# Single edits to a minibinder against a Pseudomonadota glycosyltransferase

The binder covered a mostly helical surface of a glycosyltransferase from Pseudomonadota, where nonpolar side chains lay among charged and polar ones. All structures and effects described here are model-based predictions, and none has been checked by experiment.

Target sequence: IQSYTLVLASYRRLLRASAPHQVQGEWSIDPNRPFIFASLGTLQGGRLGMFKQMVIACQRLNAQLLIAHCGGLDAAQEQTLRQMGDVRVTAFAPQQWVLEQADVVITHGGLNTVMDAIAAGTPMLVMPIAFDQPGVAARVCYHRLGKQLHRRARAAKIQAQLQHLLVHSDKPLRQLATELDSAGGTFKAANIVEDVLRTRQPVFAGGVHAL

Starting binder, 67 residues: GVEEVERRAQILADKLKSGEINTEEEGFKRLIDLGRRLMRQTTDDEVEDAVFLSMIRVYAVIRALFQ

Computed backbone of the complex, before any changes:
């Protein structure tokens, strides 16, 4: 009988990996090396300097890196990054699928990416830039879903935090439900989700509630 | 306050359950827009935490409805 914590840690590898989009080409991910995903969102995707530090850090870790810049980099800037290491650079990535494959995500703290990472069980390194991102970073750290660094952090600091997250990633995943339950709000959320699932099941069999 | 955050999250959840919001993409858009506004309106850690946890709750509802 596996404990809840062991089930979650094992389940990360077994999470549904199917892409929500039609896959026309396959990204080859080497299972023997760390895989890191990085995105700074739609407004901050032109921060070449930050991406350069990430490439250097991942090279030092022998990690595979995928950067999605959301149209913020031009072709010359993309080529600069590709020449610096084993990195794939694209404007757009199927984020939910990528996060399910990634061992760590580097994010600016945009709520869309943070919610997707939580759903995928992927620990986060948050480098907040602006807007609501510093507050989101504080929540991520408080709930032990990841770590944060200043947006100007150099490769050595990024490398150290990525290494920490790669080594201890199963602890944040194992504690996820417990820490959220202790906050009280997750108990309400779990009840709502259970109510929706139960109601949908009886509705499919008996026609009680519409969603 | 915390009660207002929870109230707004519940309203969004109810619109999802009723079918007023009937696509996953619109559900996420509405949730993210609400979370961003509420998170930026406060510096109170307790209220920020309520926003964060409420977003996780409603995000789970969206995923369950449109799986």

At the start, the binder's second helix set I32 against target L111 and N112, and M39 against target D132 and V136. Its third helix gathered F52, M55, I56 and Y59 around target M115, while E48 and D49 formed salt bridges with target R139.

Each mutant carried one edit and was compared with the template, the best design up to that point. Residues belong to the binder unless marked as the target's.

## 1. M39Q

M39Q was strongly disfavored by the calculation. The methionine had rested against target D132 and V136, whereas the mutant could not be placed reliably. Glutamine has a similar length but ends in a polar amide, probably a poor partner for the target's valine.

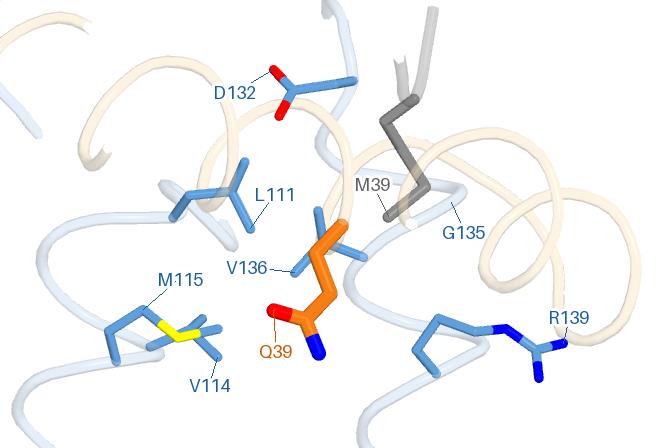
M39Q laid onto the template's pose, with the old side chain gray, the new one orange and target residues, including D132 and V136, blue. The close-ups each come from a single predicted structure, whose polar contacts are dashed; the description keeps to bonds found in a majority of the models.

## 2. L65I

Predicted affinity was essentially unchanged by L65I, in helix 3, and the edit was not kept. The binder shifted, but neither isomer held a lasting contact with the target, which may explain why moving the side chain's branch point mattered little.

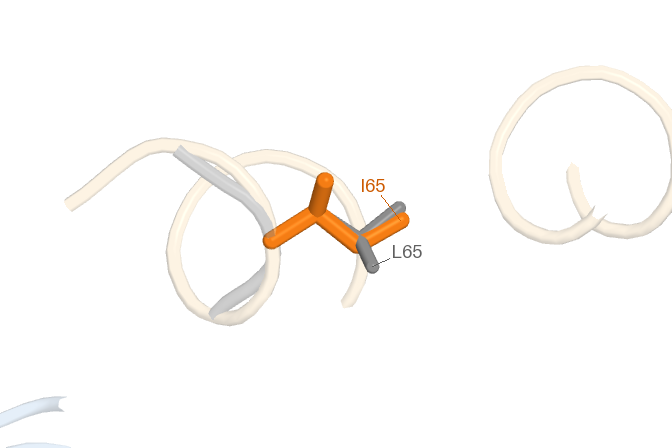
L65I, with the old binder laid onto the new pose and no target residue near enough to draw.

## 3. K17V

The helix 1 edit K17V came out level in the prediction, so lysine stayed. It had only grazed target V196, and valine found no regular partner as the binder moved. There was apparently little to lose here.

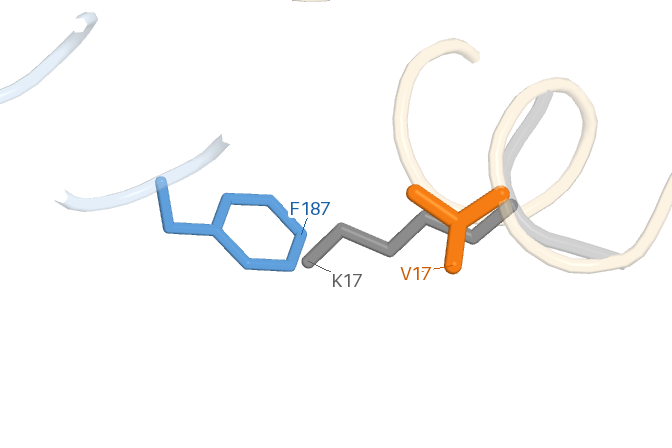
K17V near target F187, with the old binder superimposed on the new pose.

## 4. M39F

M39F was predicted to improve binding, and this mutant became the template. Methionine had contacted target D132 and V136; in an adjusted pose, phenylalanine lay against target L111, V136 and R139. A broad nonpolar ring plausibly suited the two aliphatic side chains and the arginine's hydrocarbon stem, a reading consistent with the poor result for glutamine.

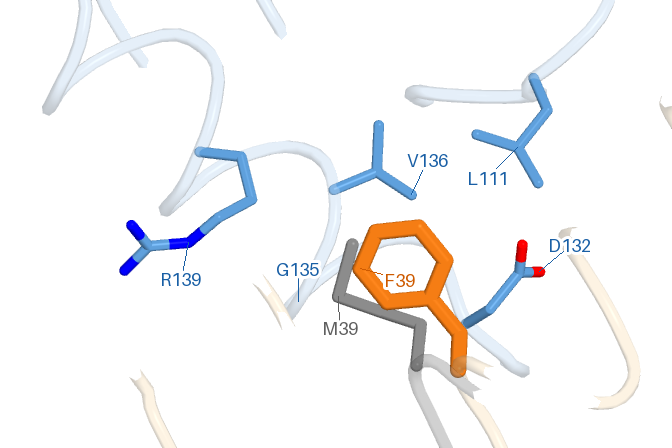
M39F among target L111, D132, G135, V136 and R139.

## 5. E6R

The calculation was indifferent to E6R, and the template stood. Although the edit reversed a charge on helix 1, neither glutamate nor arginine engaged the target consistently in this pose.

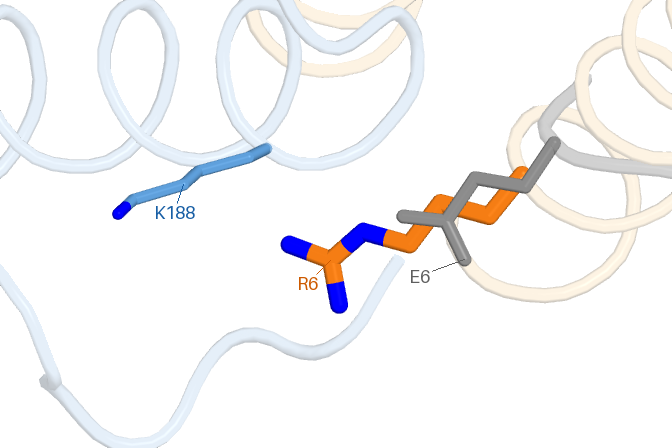
E6R shown with target K188.

## 6. M55Q

With M55Q, predicted affinity fell sharply. The helix 3 methionine had nestled against target L111 and M115, and no dependable arrangement emerged for the mutant. An amide likely fared badly because these nonpolar neighbors could not replace the hydrogen bonds it would give up on leaving water.

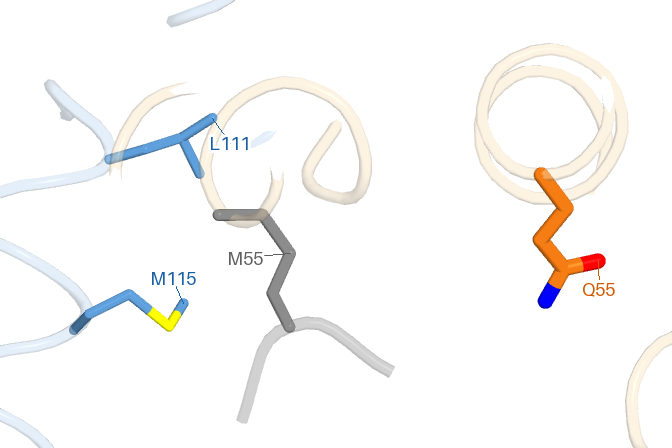
M55Q overlaid on the template's pose, beside target L111 and M115.

## 7. L65V

L65V came out far behind in the prediction. In the template carrying F39, L65 now leaned on target V196; valine merely brushed target G184 in a displaced pose. Lost nonpolar reach is a possible cause, although the larger isoleucine had been tolerated on a different template and offered no direct comparison.

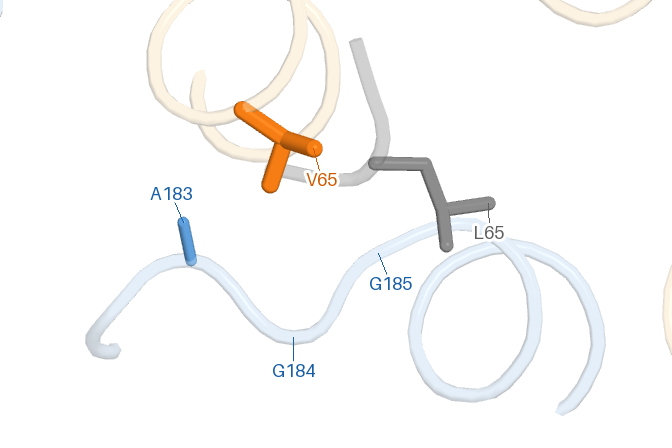
L65V near target A183, G184 and G185, with the old binder laid onto the new pose.

## 8. E48F

E48F was predicted to impair binding severely. This helix 3 glutamate was by now only in glancing contact with target G135 and R139, yet the mutant's placement became uncertain. Removing a negative charge near the arginine may have contributed, but such light contacts did not explain the size of the loss.

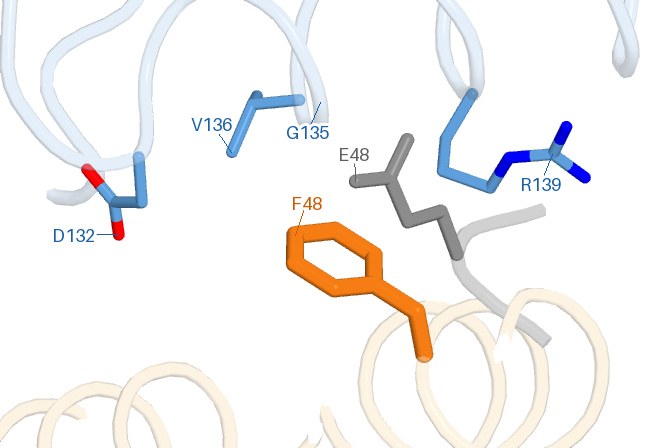
E48F with target D132, G135, V136 and R139.

## 9. E48D

The calculation also heavily disfavored E48D. Glutamate's faint contacts with target G135 and R139 gave way to a complex with no well-defined pose. Aspartate keeps the charge but is one carbon shorter, so charge alone seemed insufficient on this template.

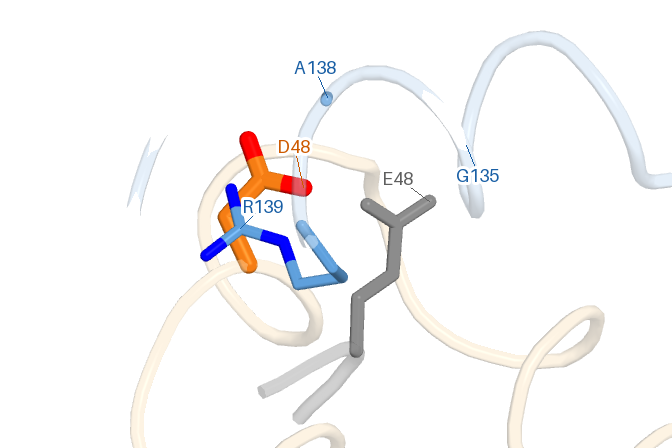
E48D placed on the template's pose, next to target G135, A138 and R139.

## 10. I32S

Predicted affinity rose with I32S, which joined M39F in the template. Isoleucine had pressed against target L111 and N112, while serine only skimmed them. As the binder resettled, F28 gained a backbone hydrogen bond with target N112, L31 met target L111, and R36 met target F131. Meanwhile, M55 left target L111 and M115. The smaller side chain may have helped by letting its neighbors on helix 2 seat against the surface.

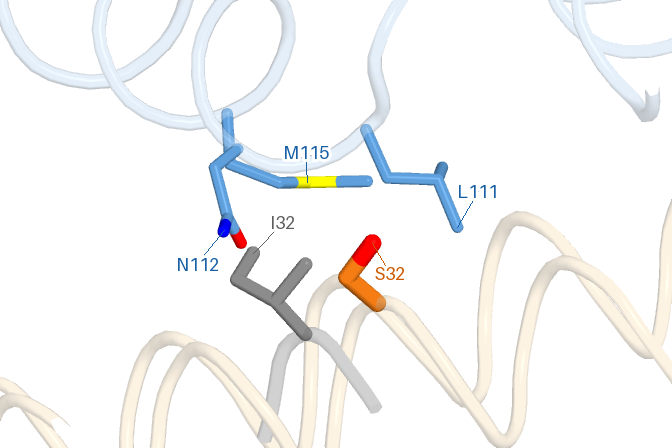
I32S beside target L111, N112 and M115.

## 11. R36Q

R36Q made no appreciable difference to predicted binding and was not retained. The helix 2 arginine had lain along target F131 and D132, whereas glutamine reached only the latter. Both the positive charge and the contact with the aromatic ring therefore appeared dispensable.

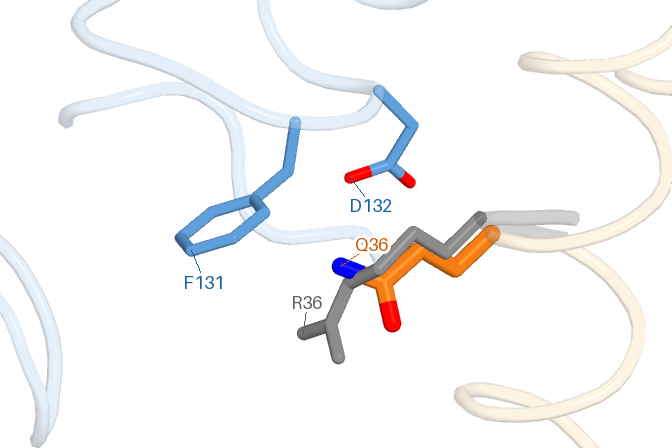
R36Q with target F131 and D132.

## 12. L53D

A large drop in predicted affinity followed L53D, in helix 3. Leucine's contact with target L197 was replaced by a hydrogen bond to target H143, and the binder moved. F28 and L31 reached target A119, and S32 bonded to target D116, but the three contacts gained with I32S disappeared. The new interactions apparently could not make up for the lost nonpolar packing and the reseating of helix 2.

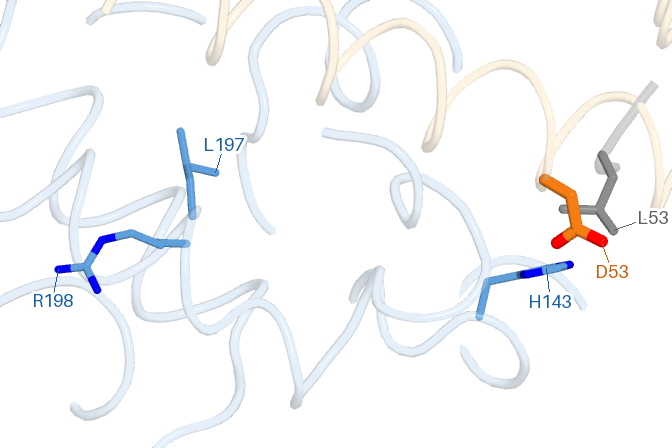
L53D among target H143, L197 and R198.

## 13. G35W

The G35W mutant finished far behind the template in the prediction. Glycine had scarcely met target L111 and D132. Tryptophan packed against both and against target V136, and hydrogen-bonded to the aspartate. However, the pose changed, and F28, L31 and R36 lost their respective contacts with target N112, L111 and F131. The bulky ring probably pushed helix 2 out of position.

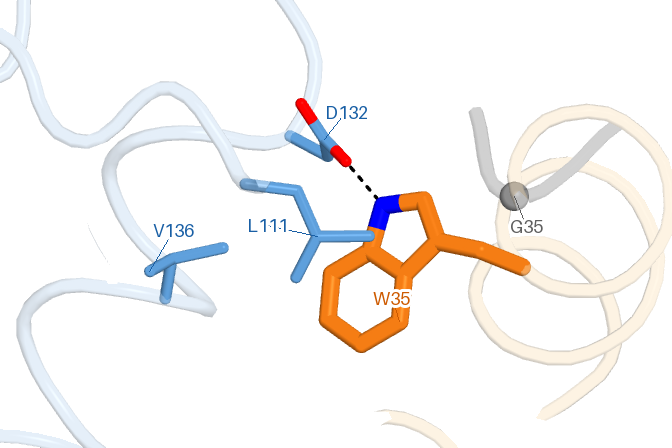
G35W with target L111, D132 and V136.

## 14. Y59V

Y59V was strongly disfavored in the calculation. From helix 3, tyrosine had covered target M115, D116 and A119 and hydrogen-bonded to the aspartate. Valine contacted target L111 and M115 in an altered pose. M55 regained target L111 while L31 and F39 lost it, and the backbone bond between F28 and target N112 broke. Tyrosine's reach and hydroxyl may both have steadied the pose, though this edit did not separate their roles.

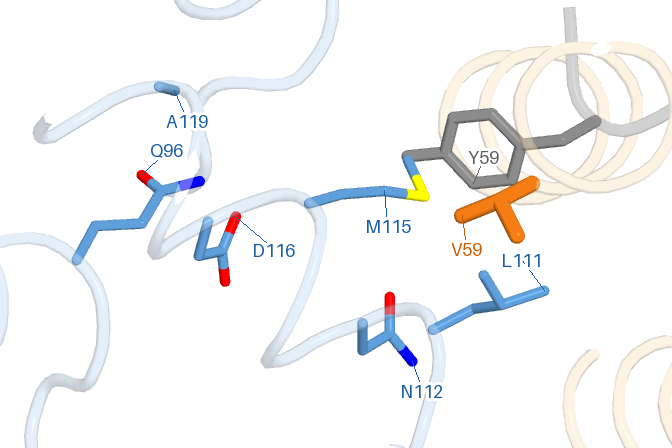
Y59V amid target residues including L111, M115, D116 and A119.

## 15. F28R

F28R came out ahead in the prediction and was carried forward with I32S and M39F. The helix 2 position kept its backbone hydrogen bond with target N112, and arginine added packing and another hydrogen bond there, plus a salt bridge with target D116. Elsewhere, R63 gained contact with target A119, F52 left target M115, and Q67 lost a hydrogen bond to target Q96. A long, positive hydrogen-bond donor likely matched this polar, acidic patch better than a phenyl ring.

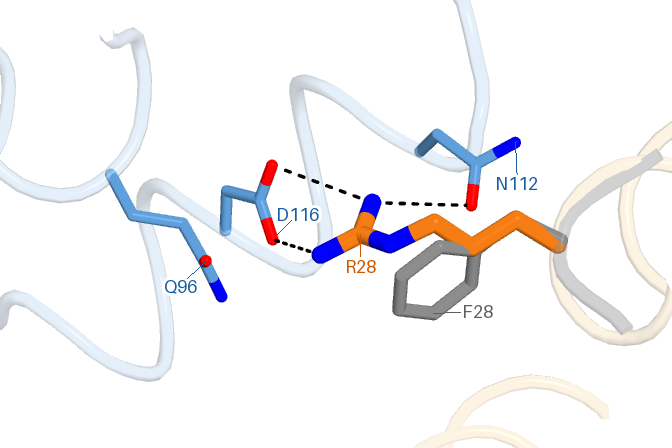
F28R beside target Q96, N112 and D116.

## 16. E24D

Predicted affinity fell steeply with E24D. The helix 2 glutamate had made only marginal contact with target Q96, yet the mutant had no trustworthy pose. The contacts did not account for this, although aspartate's lower tendency to form helices is one possibility.

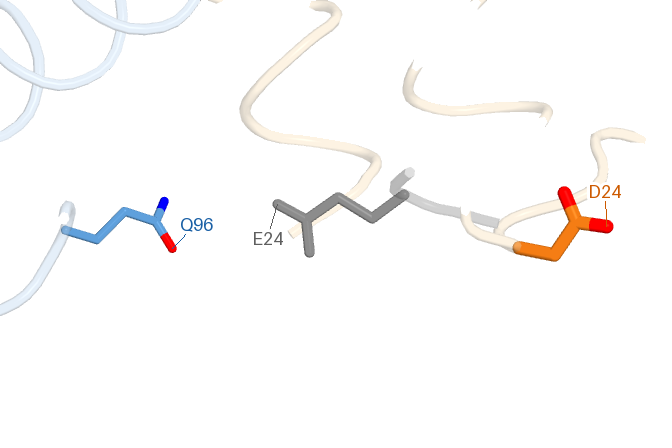
E24D superimposed on the template's pose, near target Q96.

## 17. K17I

K17I was neither favored nor disfavored by the calculation, leaving the template as it was. K17 now rested on target F187, and isoleucine did the same, although L53 lost contact with target E194. Either side chain's hydrocarbon portion seemed adequate against the ring.

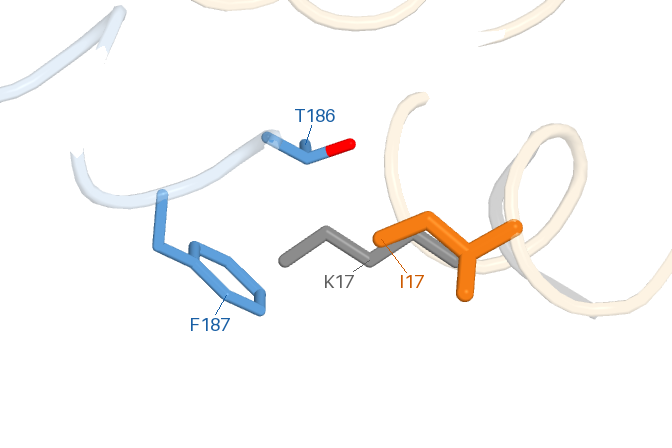
K17I with target T186 and F187.

## 18. E48D

On the current template, E48D left predicted binding about the same and was not adopted. Glutamate had packed against target G135 and R139 and formed a salt bridge with the arginine, which aspartate hardly reached. D45 took up a salt bridge with target R139, and Q67 recovered its bond to target Q96. This compensation may explain why an edit so costly in mutant 9 was tolerated here.

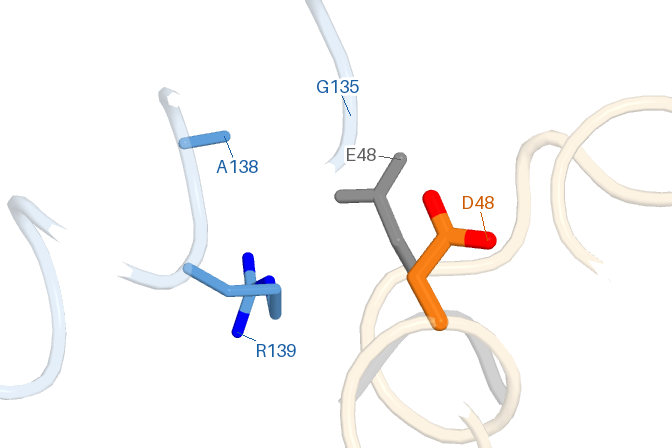
E48D next to target G135, A138 and R139.

## The best design and what the target wants

The best design was mutant 15, which combined F28R, I32S and M39F and came out far ahead of the starting binder in the prediction.

Final sequence: GVEEVERRAQILADKLKSGEINTEEEGRKRLSDLGRRLFRQTTDDEVEDAVFLSMIRVYAVIRALFQ

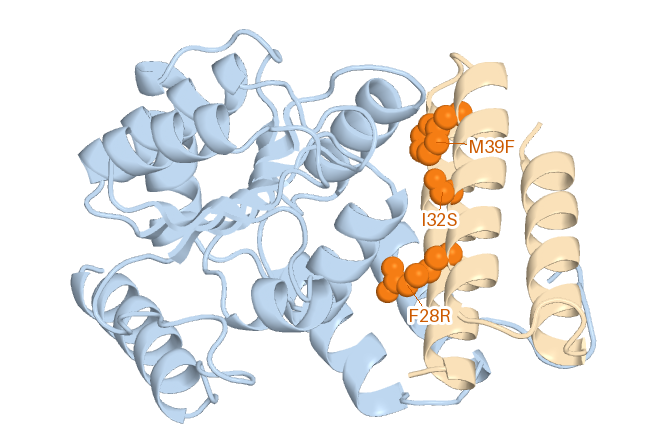
The final complex, with the target pale blue, the binder pale orange and side chains that differ from the start as orange spheres.

In its confidently modelled interface, F52 sat among target V114, R139, V140, H143 and L145, I56 met target M115, and E48 and D49 paired with target R139. The binder also extended to target F187 through K17, V61 and A64, while R57 and E6 formed salt bridges with target E194 and R198, respectively. Most of these positions were never edited, so their importance was inferred from structure alone.

On helix 2, the predictions favored an aromatic ring at position 39 against target L111 and V136, arginine at 28 for target N112 and D116, and small residues at 32 and 35. On helix 3, they favored keeping leucine at 53 against target L197 and tyrosine at 59 across target M115, D116 and A119. Glutamate was the safest choice at 48, since tolerance of aspartate depended on the template.

The predictions argued against glutamine at 39 or 55, aspartate at 24 or 53, a large ring at 35 or 48, and valine at 59 or 65, each on the template where it was tried. Overall, they favored nonpolar side chains on the target's nonpolar patches, complementary charges beside them, and residues small enough to let neighboring contacts form.